The target was a winged helix-turn-helix transcriptional regulator from Alphaproteobacteria.

Target sequence: MTALYDEALAPIGVTVAQFSLLRHVQRMAPVSLSDLATSMGLDRSTVGRNTKLLERTKLLATIPGEDLRESTVVLTKRGARALAEGAPLWEQAQARIGAVLGEDGKRSLKRLMTAV

Starting nanobody, numbered sequentially along the chain: QVQLVESGGGLVQAGGSLRLSCAVSGRTSSILYGGWFRQAPGKEREFVATINLILGSTLYADSVKGRFTISRDTAKNMVFLQMNSLKIEDTALYYCAVGPHFVVDDDGNVGGFDYWGQGTQVTVSS

A model of the two together, with the target as the first chain:
């Protein structure tokens, strides 16, 4: 499953995990790494590493938050563009997965991907 | 489209307070962020504050931290800016803005707001 999404997202240069992180930041910014990790159901170190990867490609940035002990994650203009360009690619991958898995499998996978 | 109407500006003495309001109407389904910006005569427009309209998380420019508070009323599609301990340098035209993104560039400039009000004047006297 991950490989199909990663192939679909290749034109914008992100994996499905990276695209999911961008979507969470879009919805939650300005957001601490701790809150982002809690929302995604991931440990703090995993979110921290993925955030650093996306900072290197300038899709996310960190700035000092109100709590100076923890950085605040925000979206960049490039990150916003990646989300806009990636949305139709992700939808195409979702349609391919839906054709293979059926409607019940698609709903189950969508719940796992959104982590709400 | 989205329409924004600011109110609450006026003349106030230094040390005083004002509360700005912004009514947001129209197609708001893609709007996730509200914000306030200001522009003094002869200067570029600068960021003041932003709020995530769903989660309520906020960010402030350093020049206003501890003095200004952004808030929202999601039921009424309103965004507010409470301005306390006003200084002469706070004199500016204050704009409400909303959009689907809150983005920050390498220089620290804030963007991603697609819709803007016409502004409300705040004048702080000595």
């Amino acid at each position: 499953m991950t490989a199909l999404y990663d192939e679909a997202l290749a034109p914008i240069g992100v994996t499905v995990a990276q695209f999911s992180l961008l979507r969470h930041v879009q919805r939650m910014a300005p957001v601490s790494l701790s809150d982002l990790a809690t929302s995604m159901g991931l440990d703090r170190s995993t979110v921290g590493r993925n955030t650093k990867l996306l900072e290197r490609t300038k899709l996310l940035a960190t700035i000092p938050g109100e709590d100076l002990r923890e950085s605040t994650v925000v979206l960049t203009k490039r990150g916003a563009r990646a989300l806009a360009e990636g949305a139709p690619l992700w939808e195409q991958a979702q349609a391919r997965i839906g054709a293979v898995l059926g409607e019940d499998g698609k709903r189950s996978l969508k719940r796992l991907m959104t982590a709400v | 489209q989205v329409q924004l109407v600011e109110s609450g500006g006026g003349l106030v003495q230094a040390g005083g307070s004002l509360r700005l309001s912004c009514a947001v109407s129209g197609r708001t389904s893609s709007i996730l962020y509200g914000g306030w910006f200001r522009q003094a005569p002869g200067k570029e427009r600068e960021f003041v504050a932003t709020i995530n309209l769903i989660l309520g998380s906020t960010l402030y420019a350093d020049s206003v931290k501890g003095r200004f508070t952004i808030s929202r009323d999601t039921a009424k599609n309103m965004v507010f800016l409470q301005m306390n301990s006003l200084k002469i340098e706070d004199t500016a035209l204050y704009y409400c803005a909303v959009g689907p993104h809150f983005v920050v560039d390498d220089d620290g400039n804030v963007g991603g707001f697609d819709y803007w009000g016409q502004g409300t004047q705040v004048t702080v006297s000595s």

All structures and binding outcomes here were predicted by computer, and none was measured.

## Variant 1: position 106

Put simply, threonine in place of Asp106 was predicted to leave binding about as tight as before. This CDR3 aspartate had formed a salt bridge with the target's Lys58, which threonine hardly reached. The bridge apparently added little, and the parent sequence was retained.

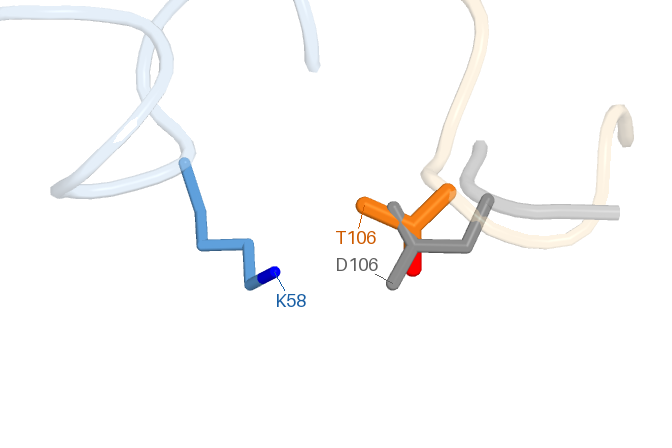
Threonine (orange) in place of Asp106 (gray), with the target's Lys58 (blue). Dashes in these pictures mark polar contacts in a single prediction; the description keeps to bonds found in a majority of the models.

## Variant 2: positions 32 and 103

With valine in place of Leu32 and proline in place of Val103, predicted binding deteriorated sharply. Leu32 in CDR1 had only grazed the target, while Val103 in CDR3 had rested against its Leu75 and Thr76. No reliable complex emerged. Proline may have distorted the backbone pairing between neighbouring Val104 and target Leu75, but neither change was tested alone. Both were dropped.

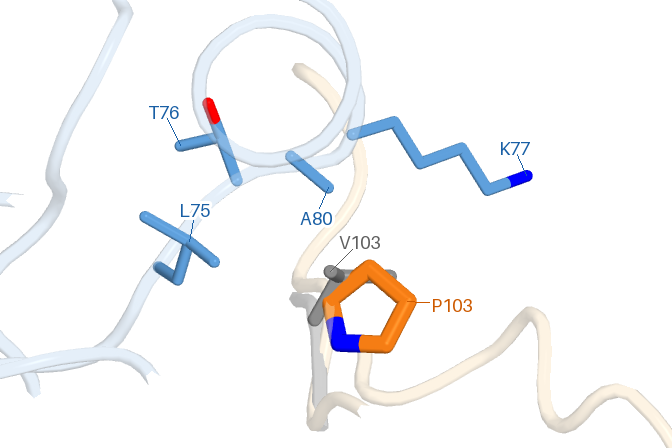
Proline in place of Val103, with target Leu75, Thr76, Lys77 and Ala80.

## Variant 3: position 55

Introducing arginine in place of Leu55 gave tighter predicted binding. Leucine in CDR2 had simply leaned on target Met28. Arginine kept that contact, hydrogen-bonded to the Met28 backbone, packed against target Val31 and formed a salt bridge with target Asp35. Its long stem and charged tip seemed to suit a greasy patch bordered by an acid. This variant became the parent sequence.

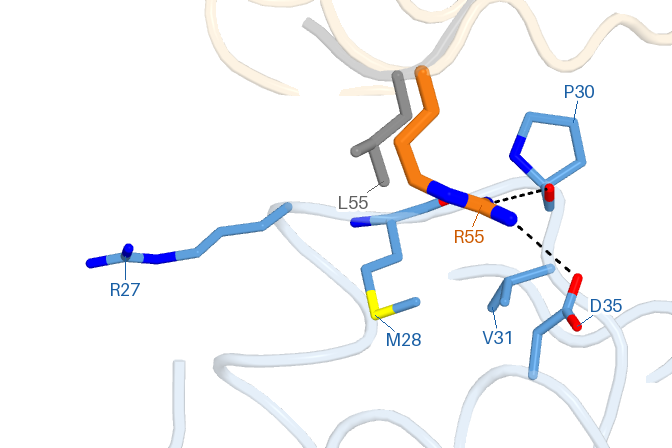
Arginine in place of Leu55, with target Met28, Val31 and Asp35.

## Variant 4: position 102

In short, tryptophan in place of Phe102 made the modelled binder stick more tightly. Phenylalanine in the parent's CDR3 had touched target Val74, whereas the larger ring also covered Ala29 and Pro30, plausibly burying more nonpolar surface. Elsewhere, the binder's Val104 gained a backbone hydrogen bond with target Lys77, and its Asp106 a salt bridge with target Arg78, although its His101 lost a hydrogen bond to target Gln26. The change was carried forward.

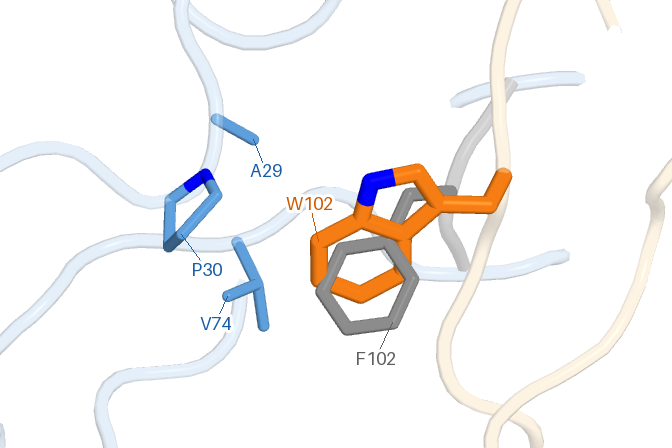
Tryptophan in place of Phe102, with target Ala29, Pro30 and Val74.

## Variant 5: position 59

With phenylalanine in place of Leu59, computed binding fell far below that of the parent sequence. Leucine in CDR2 had contacted target Pro30 and Ile63, and phenylalanine kept only Ile63. The binder's Arg55 also left target Val31. The rigid ring may have fitted poorly and shifted its neighbours, and it was not kept.

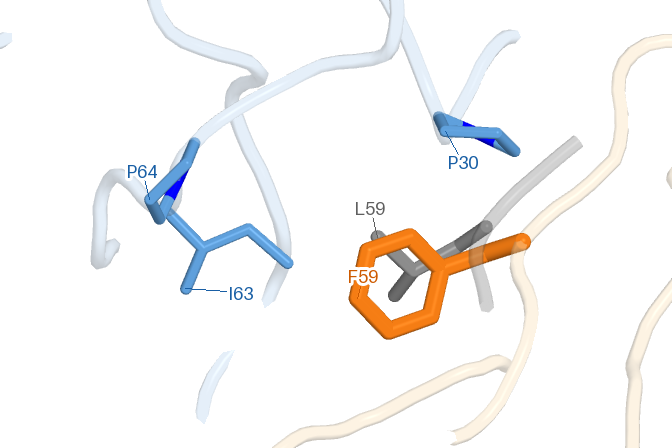
Phenylalanine in place of Leu59, with target Pro30, Ile63 and Pro64.

## Variant 6: positions 33 and 59

Putting threonine in place of Tyr33 and histidine in place of Leu59 produced much looser predicted binding. Tyr33 in CDR1 had hydrogen-bonded to the target backbone at Gln26, Arg27 and Ala29, while the short threonine made no lasting contact. Histidine preserved leucine's contacts with target Pro30 and Ile63. That pointed toward the missing tyrosine without isolating it, and the pair was discarded.

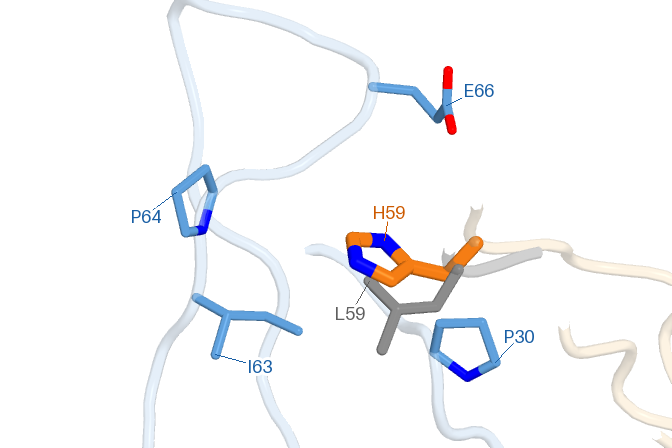
Histidine in place of Leu59, with target Pro30, Ile63, Pro64 and Glu66.

## Variant 7: position 59

Simply put, isoleucine in place of Leu59 was predicted to weaken the grip greatly. It held target Pro30 but lost Ile63, and the binder's Tyr33 and Arg55 each lost a hydrogen bond to the target backbone. Since isoleucine is as large as leucine and similarly greasy, shape probably mattered here. Leucine stayed.

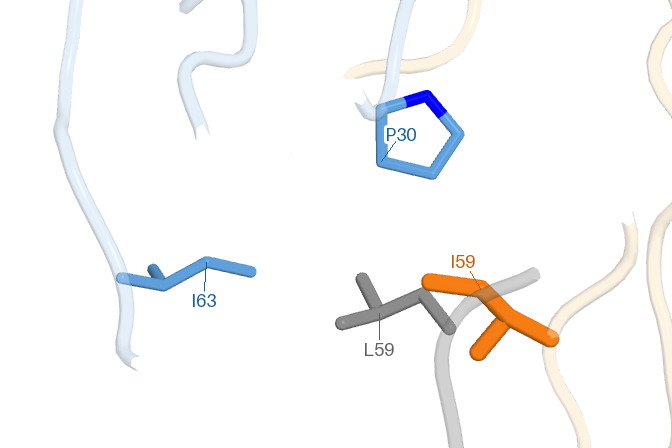
Isoleucine in place of Leu59, with target Pro30 and Ile63.

## Variant 8: position 33

For leucine in place of Tyr33, modelled binding deteriorated severely relative to the parent sequence. Leucine only brushed target Ala29 and Pro30 and, lacking a hydroxyl, could not replace tyrosine's hydrogen bonds. Replacing tyrosine was thus enough by itself for a large predicted loss, and the change was dropped.

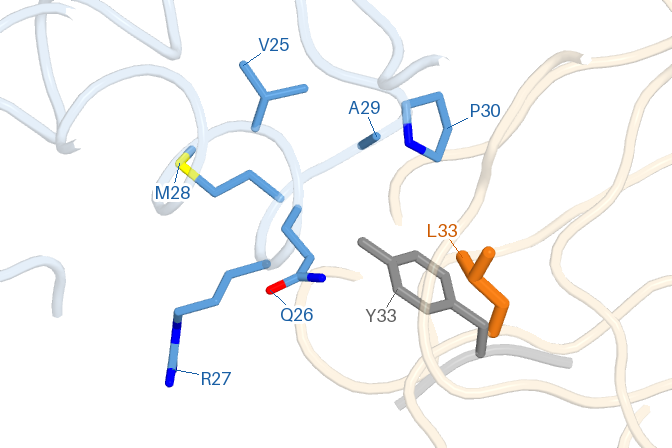
Leucine in place of Tyr33, with target Gln26, Arg27, Ala29 and Pro30.

## Variant 9: position 33

When isoleucine went in place of Tyr33, the prediction was far looser binding. It scarcely met target Ala29, and tyrosine's hydrogen bonds were again missing. A shorter, nonpolar side chain seemed a poor match for this exposed stretch of backbone, so tyrosine remained.

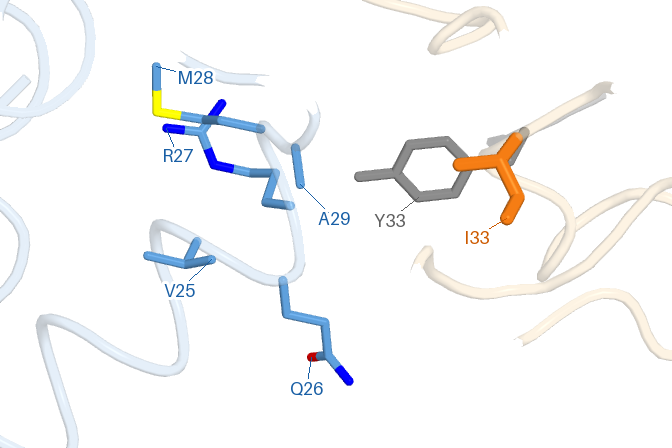
Isoleucine in place of Tyr33, with target Gln26, Arg27 and Ala29.

## Variant 10: position 55

In plain terms, tyrosine in place of Arg55 left the binder expected to stick much as before. Tyrosine lay against target Met28 but gave up arginine's backbone hydrogen bonds and its contacts with target Val31 and Asp35. The contacts did not explain why this cost so little. The parent sequence kept arginine.

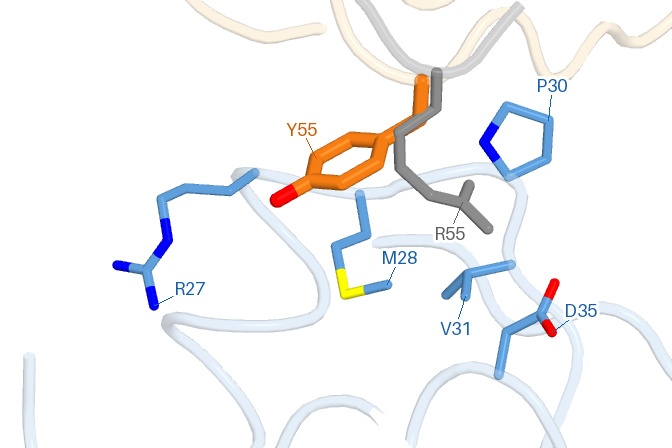
Tyrosine in place of Arg55, with target Met28, Val31 and Asp35.

## Variant 11: positions 55 and 106

With leucine in place of Arg55 and glutamate in place of Asp106, predicted binding persisted essentially unchanged. Leucine touched only target Met28, while glutamate lost the bridge to target Arg78 and merely skimmed Lys58. Arginine's earlier advantage may have shrunk once Trp102 was in the binder, or glutamate may have compensated in some unseen way. Neither change was adopted.

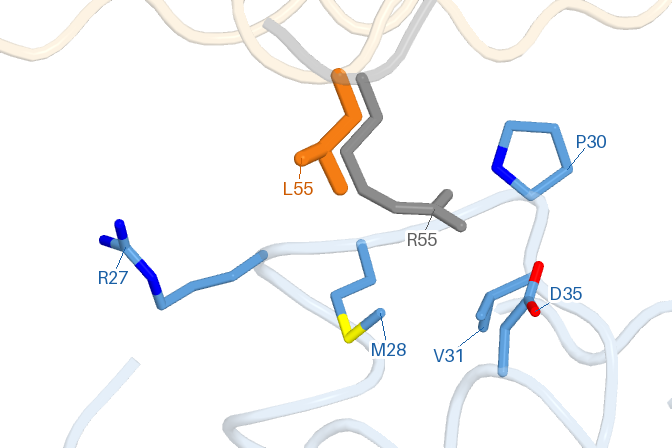
Leucine in place of Arg55, with target Met28, Val31 and Asp35.

## Variant 12: positions 33 and 59

Introducing tryptophan in place of Tyr33 and valine in place of Leu59 gave much looser computed binding. The binder could not be placed reliably, leaving no new contacts to inspect. Tryptophan lacks tyrosine's hydroxyl and valine branches like isoleucine, so either could have contributed. Both were discarded.

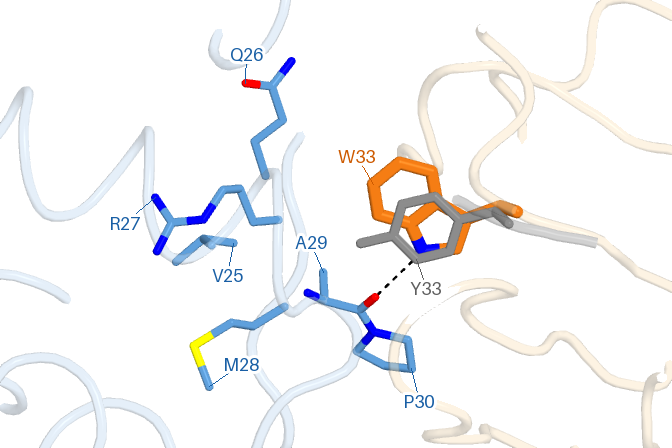
Tryptophan in place of Tyr33, with target Gln26, Arg27 and Ala29.

## Variant 13: position 102

Put briefly, arginine in place of Trp102 was predicted to make the binder stick far less tightly. Tryptophan had covered target Ala29, Pro30 and Val74, and with arginine no dependable binding arrangement appeared. That nonpolar patch probably offered nothing to offset burying a charge. Tryptophan stayed.

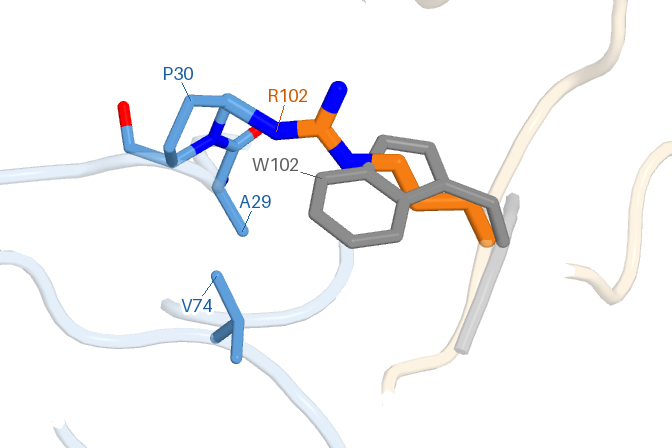
Arginine in place of Trp102, with target Ala29, Pro30 and Val74.

## Variant 14: position 52

For tryptophan in place of Asn52, predicted binding dropped steeply against the parent sequence. The small CDR2 amide had hydrogen-bonded to the target backbone at Arg27 and Ala29. The new complex was too uncertain to read, but a bulky ring plausibly removed those bonds and crowded the site. Asparagine was retained.

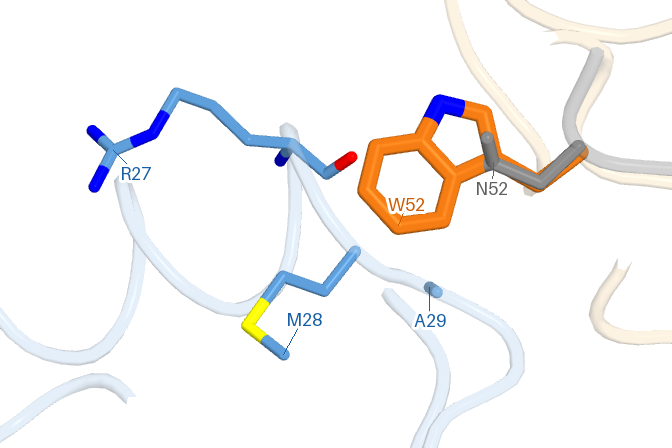
Tryptophan in place of Asn52, with target Arg27, Met28 and Ala29.

## Variant 15: positions 54 and 101

Putting arginine in place of Ile54 and glutamine in place of His101 yielded tighter predicted binding. Position 54 in CDR2 made no persistent target contact before or after. In CDR3, histidine had rested against target Gln26, and glutamine hydrogen-bonded to it. Pairing two flexible amides was a plausible benefit, though neither change could be credited separately. Both were kept.

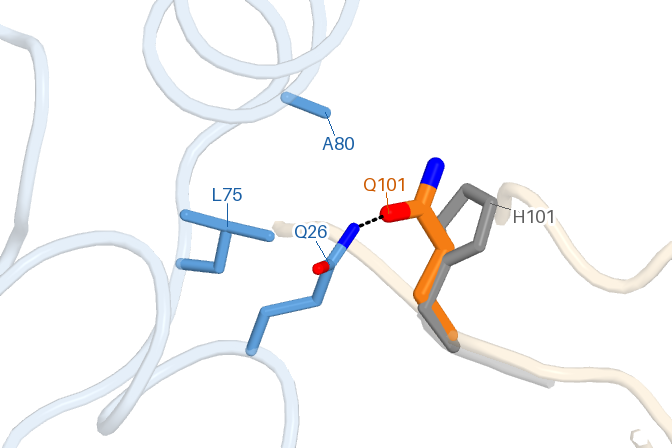
Glutamine in place of His101, with target Gln26, Leu75 and Ala80.

The best design overall carried Arg54, Arg55, Gln101 and Trp102. It had a confidently modelled interface and was predicted to bind far better than the starting nanobody.

Final sequence: QVQLVESGGGLVQAGGSLRLSCAVSGRTSSILYGGWFRQAPGKEREFVATINLRRGSTLYADSVKGRFTISRDTAKNMVFLQMNSLKIEDTALYYCAVGPQWVVDDDGNVGGFDYWGQGTQVTVSS

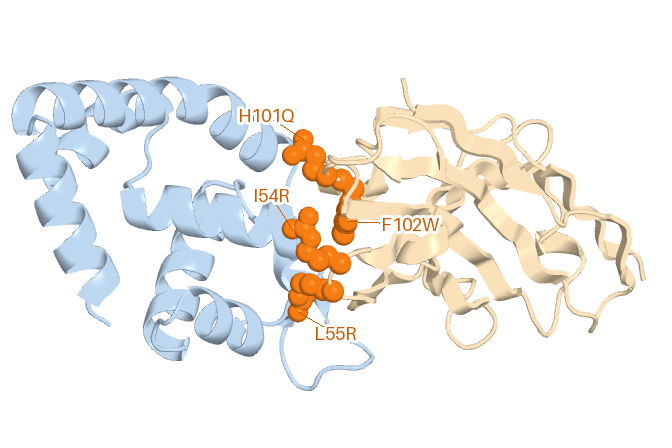
The final complex, with the target pale blue, the binder pale orange and the changed side chains as orange spheres.

The predictions favored a binder that gripped the target from Gln26 to Pro30, where a helix runs into a loop. On the binder, that meant tyrosine at 33 and a small amide at 52 to hydrogen-bond with exposed backbone, a large aromatic at 102 over the nonpolar patch, and leucine at 59 against target Ile63. The binder's Val103 and Val104 lay along target Val74 to Lys77, with Val104 pairing backbone to backbone. Glutamine at 101 was favored together with arginine at 54. Arginine at 55 helped initially but later looked replaceable, and position 106 tolerated losing its salt bridge.

The predictions disfavored aliphatic replacements at binder position 33, bulk at 52, phenylalanine or isoleucine at 59, a positive charge at 102 and, less certainly, proline at 103.